Scientist: How does a small protein grip a surface rich in arginine and lysine, whose long, flexible side chains are comfortable in water? That is the problem at this site on a low molecular weight phosphatase family protein from a Candidatus Aenigmatarchaeota archaeon.

The target is: MKKKTILFVCRGNRFRSRIAEEIFNKNAPKDFVARSAGIQYQRYNDRATPIVLRELDIKMNMRKPQKVTKQMLDKASRIIVFPGVSISKNADFWSVKDCHAGDISCIRKGRKQIEKHVKKLLTEIKP

The starting minibinder, 65 residues long, is: LSEDDYYNIAAMIVGYLYEEGLSEEALAVVKLKNLEEIKEALKKFLELLKKKGVTFQEVYDEYFQ

Co-folded model of the target and the binder:
């Protein structure tokens, strides 16, 4: 059975979209899955991201950041973007600001905002 | 290992240390500034895993899927 894909897109896929993906997938209904990407090429994950996910009992998959592709955009049932992202598809917008690398205080605050957004999204898609 | 690989492995090291209750050590790795410091942190991490009887490959497979 093919799952419906929620695609999160931020600038670099180093924290915001990655955090959203992980939080969504922890709680997702069986017919939904989240993926994430960035609009810029980034070479490695933010080192603070694993900590803020671990605080939610989420063991981050350490796959490298990935750049968004046309295939990802075309296959997504729903696309959510963060500040600084412009794409050629309709998308919902979550106003969570970017952070400097390793700024765990900023990244933790962004995670808390993302938790609220994901909770609302989950209530919208559950029966 | 490429420079990118070292930095991404450093993120894994942070995750592992934090999970093991070594939060101060994890935060120290977050703050490292350059590749040389990252390489040194990897050396210390391998010593830690050896003491725990865990192979690097076991941890890697857990975090890189």
């Amino acid at each position: 059975m093919k799952k419906k894909t929620i695609l999160f897109v931020c600038r670099g896929n180093r924290f915001r979209s990655r955090i959203a993906e992980e939080i969504f997938n922890k709680n997702a209904p069986k017919d939904f899955v989240a993926r994430s990407a960035g609009i810029q090429y980034q070479r490695y994950n933010d080192r603070a991201t694993p900590i803020v996910l671990r605080e939610l009992d989420i063991k981050m998959n350490m796959r490298k950041p990935q750049k968004v592709t046309k295939q990802m955009l075309d296959k997504a049932s729903r696309i959510i973007v963060f500040p600084g992202v412009s794409i050629s598809k309709n998308a919902d917008f979550w106003s969570v600001k970017d952070c400097h690398a390793g700024d765990i205080s900023c990244i933790r605050k962004g995670r808390k905002q993302i938790e609220k957004h994901v909770k609302k999204l989950l209530t919208e898609i559950k029966p | 290992l490429s420079e990118d690989d070292y930095y991404n492995i450093a993120a894994m090291i942070v995750g592992y240390l934090y999970e093991e209750g070594l939060s101060e050590e994890a935060l120290a790795v977050v703050k490292l500034k350059n590749l040389e410091e990252i390489k040194e942190a990897l050396k210390k991490f391998l010593e830690l895993l050896k003491k725990k009887g865990v192979t690097f490959q076991e941890v890697y497979d857990e975090y890189f899927q």

Colleague: It has to satisfy those charges while covering the nonpolar patches between them. The target presents R43, R47, R54, K59 and K64 alongside Y44, I51 and M62. Every structure and binding verdict here comes from computation, not experiment.

Scientist: The binder's D4 forms a salt bridge with target R43, and its F64 rests against target M62. Is D4E/F64M predicted to be deleterious to binding?

Colleague: Yes, severely. The mutant has no reliable bound arrangement, so contacts cannot explain it. A longer acid may misplace the charge, or flexible methionine may be a poor substitute for a flat ring.

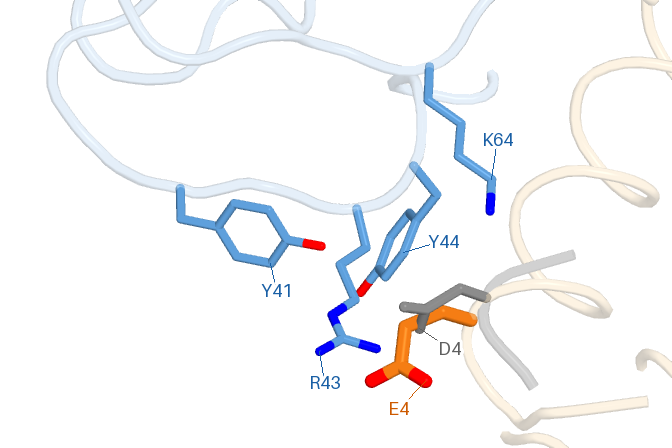
D4E beside target Y41, R43, Y44 and K64, with the old side chain gray, the new one orange and target residues blue. Dashes in these pictures mark polar contacts in a single prediction; some don't hold up in repeat predictions, and the text doesn't count them.

Scientist: In binder helix 1, E3 grazes target R43 and M12 lies against target M62. After E3D/M12I, does predicted binding go down?

Colleague: Yes, it goes down. D3 has no stable contact, while I12 still meets M62. Binder F64 gains target R63, but N8 and Y18 lose their hydrogen bonds to target M62 and E55, and E19 leaves target R54. Branched isoleucine might shift the helix, though neither edit is isolated.

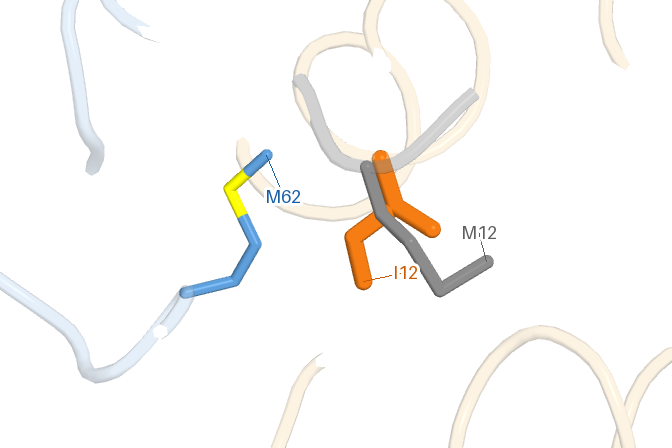
M12I beside target M62.

Scientist: Binder Y7 sits against target Y44. I'm curious whether Y7F leaves the target more firmly bound in the model.

Colleague: No, less firmly. F7 still meets Y44, but binder M12 loses contact with target M62. The hydroxyl seems to matter, although the contacts show no hydrogen bond to explain why.

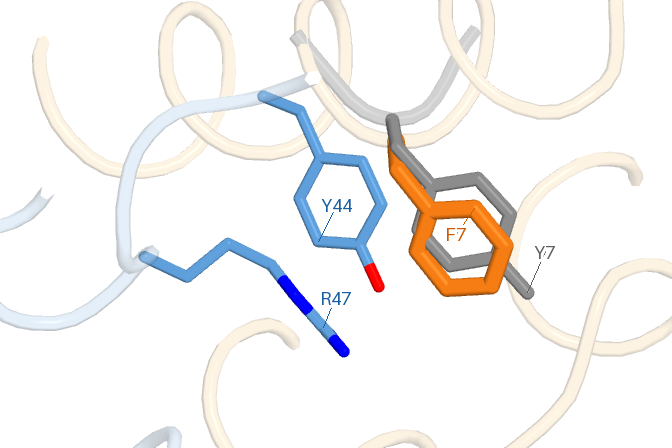
Y7F beside target Y44 and R47.

Scientist: Q65, at the binder's C terminus, only brushes target N61. Is Q65T expected to bind more tightly than the current lead?

Colleague: No, predicted binding is essentially unchanged, so the starting design stays. T65 hydrogen-bonds to N61, but such a bond may merely replace one with water.

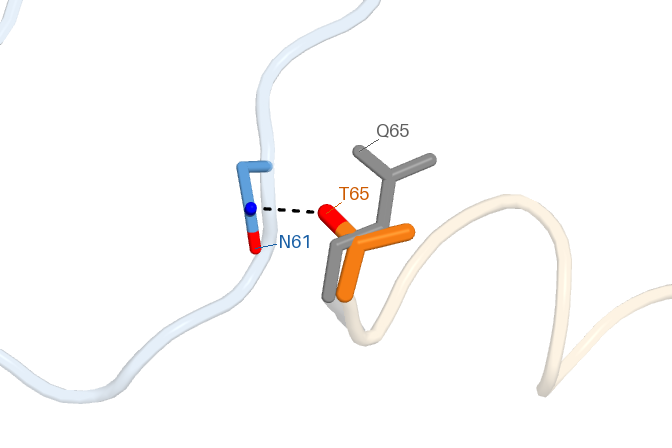
Q65T beside target N61.

Scientist: Any predicted binding penalty from Q65R, replacing that same loosely engaged glutamine?

Colleague: None; it's a bonus, and this mutant becomes the current lead. R65 hydrogen-bonds to the backbone of target K59, lies against target N61 and bonds to it through its own backbone. Binder M12 slips from target M62. Arginine's reach and hydrogen-bond donors probably secure the terminus, despite the positive surroundings.

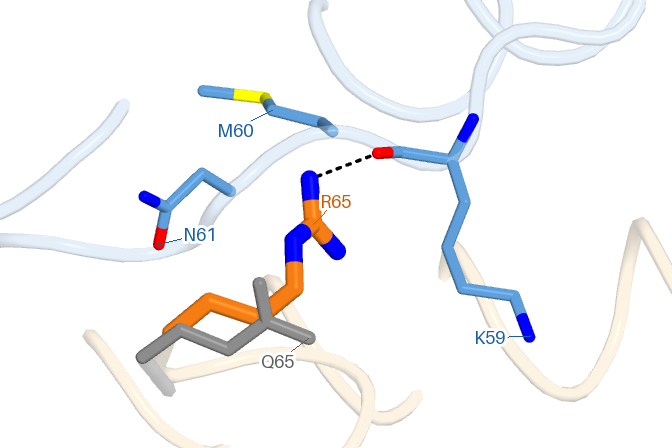
Q65R beside target K59, M60 and N61.

Scientist: Binder N8 touches target Y44 and hydrogen-bonds to N45 and the backbones of N45 and M62. In binder helix 4, E62 pairs with target K59. Is N8Y/E62R deleterious in the predictions?

Colleague: Yes, strongly. Y8 touches target Y44 and K64 and keeps the M62 bond, but loses those to N45. R62 contacts K59 and bonds to it through its backbone, yet brings like charges together. Binder R65 loses its K59 bond, and A11 and Y18 also shed contacts. Repulsion and ring bulk could both contribute.

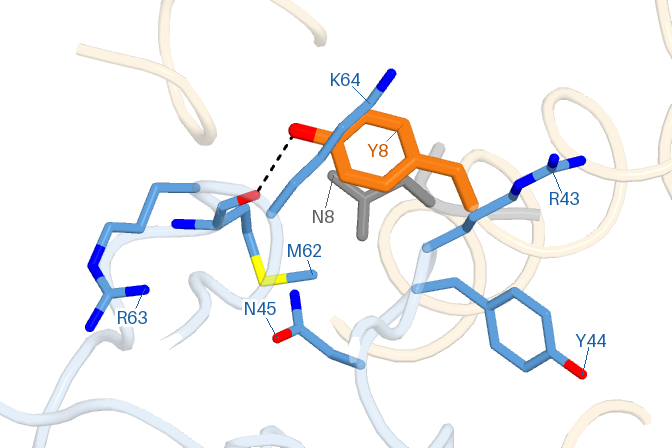
N8Y beside target Y44, N45, M62 and K64.

Scientist: A11, in binder helix 1, nestles against target R47. Does modelled binding fall after A11M?

Colleague: Yes, it falls sharply. M11 reaches target N45, R47 and M62, but binder D5 loses its salt bridge to target K64, and binder N8 loses target Y44 and the N45 backbone bond. The long side chain probably wedges its neighbours out of position.

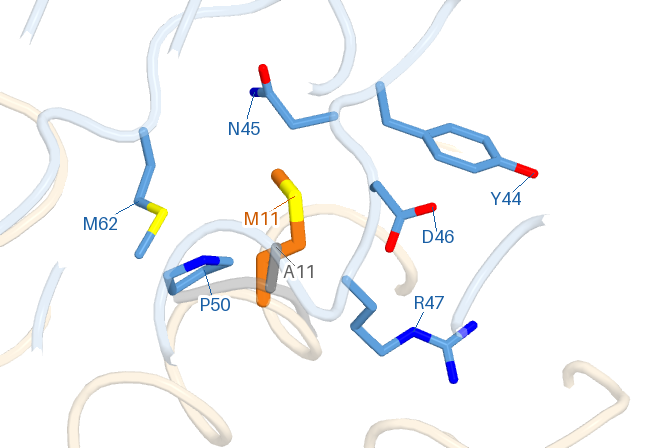
A11M beside target N45, R47, P50 and M62.

Scientist: Binder E19 leans on target R54 and forms a salt bridge with K59. Would E19Y be expected to hold the target more firmly than the current lead?

Colleague: No, much less firmly. Y19 keeps the R54 contact but cannot form the salt bridge. Binder M12 regains target M62, while V30 loses target A48. A negative charge seems valuable between these basic residues.

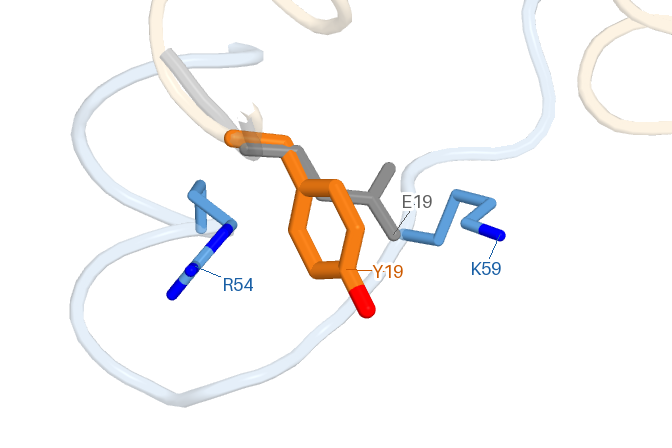
E19Y beside target R54 and K59.

Scientist: Back to binder N8, with its bonds to target N45 and M62. Is N8Q predicted to bind more tightly?

Colleague: No, it is essentially unchanged, and the edit is not adopted. Q8 preserves those bonds and adds contact with target K64, while binder A11 and L27 reach target M62 and I104, respectively. The longer amide apparently does the same job.

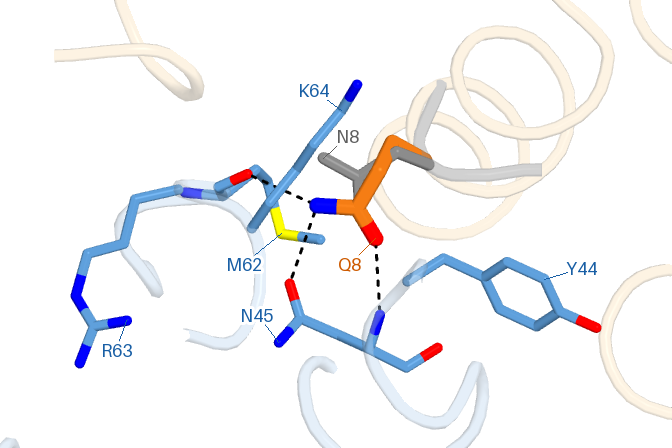
N8Q beside target Y44, N45, M62 and K64.

Scientist: Binder V14 touches target R47 and I51. Binder Y63 covers target K59 and M62, pairing backbone to backbone with M62. Any computed penalty from V14I/Y63F?

Colleague: Yes, a heavy one, with no trustworthy complex to inspect. An extra carbon may crowd position 14, or the tyrosine hydroxyl may matter. Even conservative edits can be costly.

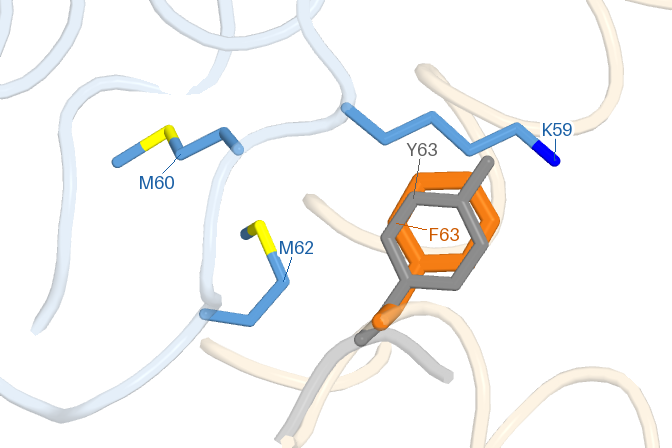
Y63F beside target K59, M60 and M62.

Scientist: In the current lead, M12 only skims target M62. Is M12T deleterious to predicted binding?

Colleague: Yes, very, and the binder's placement becomes uncertain. So faint a contact doesn't explain that. Threonine branches near the backbone and favors helices less than methionine, so it may disturb the binder's own structure. The earlier isoleucine shares that branching.

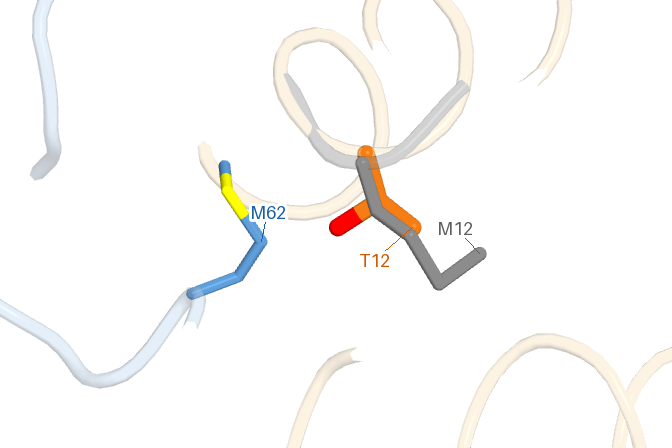
M12T beside target M62.

Scientist: Binder D4 pairs with target R43, and A26, in binder helix 2, hardly reaches target I51. After D4P/A26L, does expected binding go down?

Colleague: Yes, a long way, and no dependable arrangement emerges. Proline removes the charge and constrains the backbone, while leucine adds bulk. Either could be responsible.

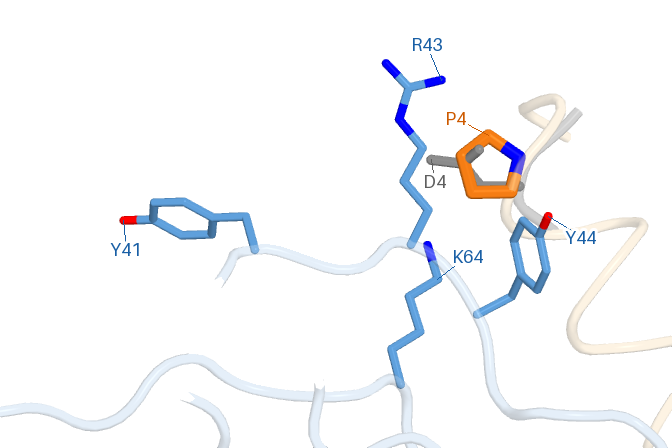
D4P beside target Y41, R43, Y44 and K64.

Scientist: Binder N8 bonds to target N45 and M62, whereas binder K31 just grazes target R47. I wonder whether N8Q/K31S gives a firmer predicted hold.

Colleague: No, about as firm, so the current lead stays. Q8 keeps the bonds and also reaches the backbone of target R63, while S31 remains marginal. That lysine seems to contribute little.

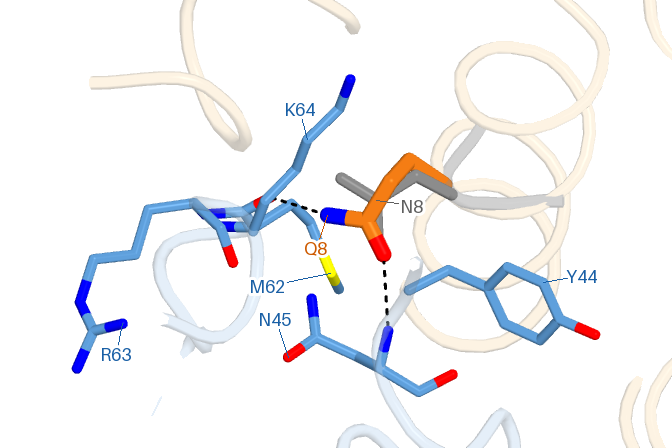
N8Q beside target N45, M62, R63 and K64.

Scientist: Binder A11 and V30 both touch target R47. V30 also bonds to it through its backbone and meets target A48 and G102. Does A11W/V30E bind more tightly in the model?

Colleague: No; predicted binding is far weaker, with no credible docking. Tryptophan may overfill position 11, as methionine seemed to, and glutamate may put a charge where nonpolar contact is needed. Their effects can't be separated.

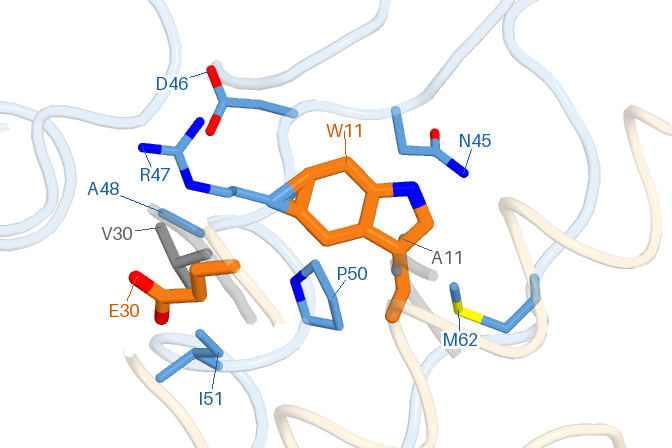
A11W/V30E beside target N45, R47, A48, P50 and M62.

Scientist: Take binder N8, bonded to target N45 and M62, and binder A11, against target R47. Any predicted penalty from N8Q/A11V?

Colleague: None; it's a gain, and both edits join Q65R in the current lead. Q8 keeps the bonds, and V11 touches target N45, R47, P50 and M62. Binder M12, V14 and E62 gain packing against target M62, P50 and K59, respectively, though A10 leaves R47 and Y18 loses its bond to target E55. Since N8Q alone is neutral, valine probably supplies the benefit, filling space without methionine's length.

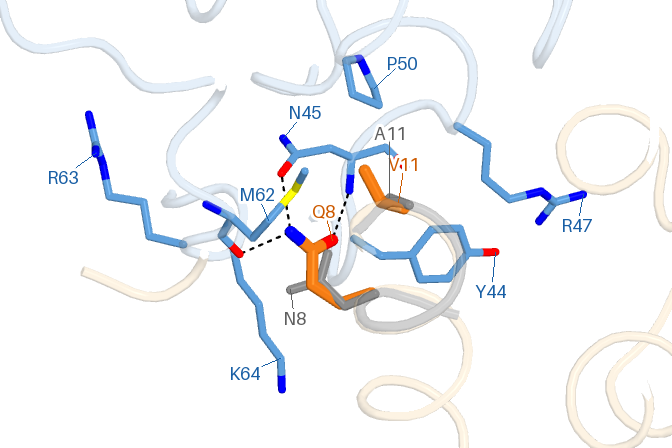
N8Q/A11V beside target Y44, N45, R47, P50, M62 and K64.

Scientist: Binder Q8 now holds those hydrogen bonds, and V14 meets target R47, P50 and I51. Is Q8W/V14F expected to be deleterious?

Colleague: Yes, greatly. The complex is too uncertain to assign contacts. Large rings on this face of helix 1 may keep it from seating, though either might suffice alone.

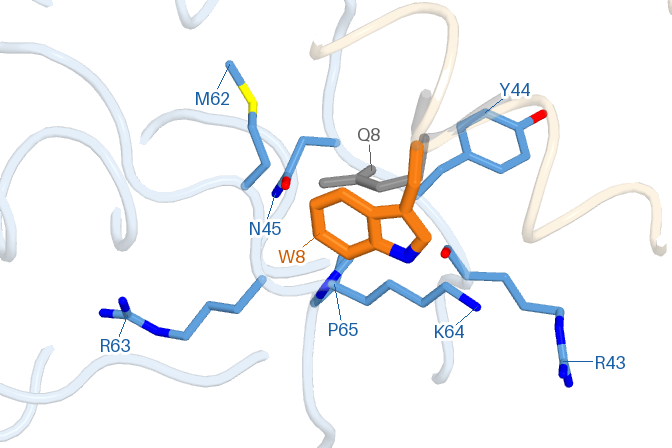
Q8W, with the mutant laid onto the earlier design's pose, beside target Y44, N45, M62 and K64.

Scientist: Besides its hydrogen bonds, binder Q8 touches target Y44 and K64, while binder E19 pairs with target K59. Does predicted binding drop after Q8V/E19D?

Colleague: No, it stays level, and the current lead is retained. V8 keeps the packing without the hydrogen bonds, and D19 forms its salt bridge with target R54 instead. Binder D5 and M12 lose their partners, while L27 gains target I51. The amide's bonds may be dispensable, or aspartate may compensate for them.

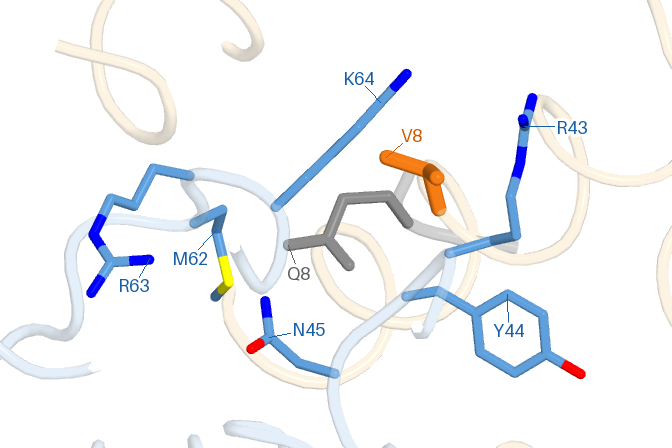
Q8V beside target Y44, N45, M62 and K64.

Scientist: Binder R65 engages target N61 and the K59 backbone. Would R65G leave the target more firmly bound in the predictions?

Colleague: No, less firmly. G65 makes no lasting contact, and binder E19 loses its K59 salt bridge. New contacts from binder A10 and L27 apparently don't make up for that, supporting the idea that arginine anchors the terminus.

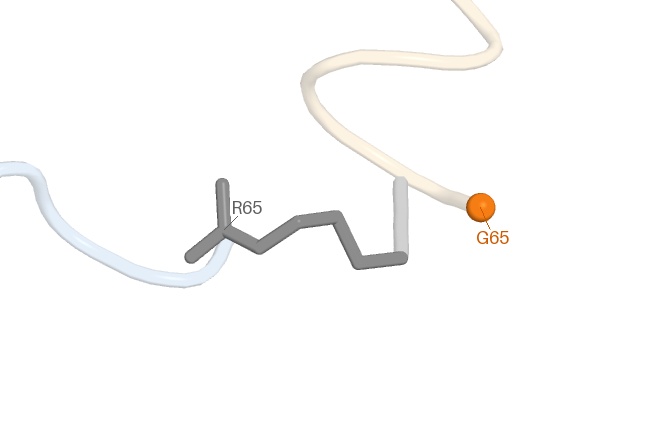
R65G, with the old binder laid onto the new pose and no target residue near enough to draw.

Scientist: Which design comes out best overall?

Colleague: The one carrying N8Q/A11V/Q65R. It is predicted to bind far better than the start, with a confidently modelled interface.

Its sequence is: LSEDDYYQIAVMIVGYLYEEGLSEEALAVVKLKNLEEIKEALKKFLELLKKKGVTFQEVYDEYFR

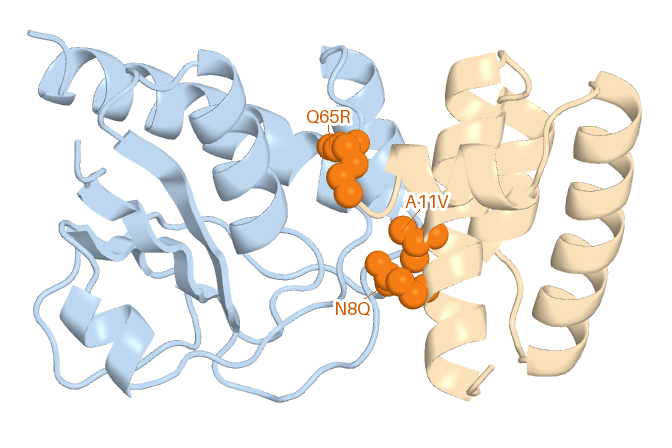
The whole final complex, with the target pale blue, the binder pale orange and side chains that differ from the start as orange spheres.

Scientist: So what does this target want from a binder?

Colleague: The predictions favor a closely fitted helix 1 with compact nonpolar residues at its center: valines at binder positions 11 and 14, against target R47 and P50. Tyrosine is preferred at 7 and methionine at 12. Position 8 accepts either amide, or valine when accompanied by E19D.

Around that center, acids at binder positions 4, 5, 19 and 62 meet target R43, K64 and K59. The backbones of binder V29, V30 and L32 hold target R47, binder Y18 covers target I51 and R54, and binder Y63 and F64 cover target M62. Arginine at 65 reaches the target's backbone.

The predictions argue against a long side chain at binder position 11, threonine at 12, phenylalanine at 7, tyrosine replacing the acid at 19, and glycine at 65. Less certainly, because those edits come in pairs, they also disfavor replacing D4, putting large rings at 8, 11 or 14, and placing a positive charge at 62 beside target K59.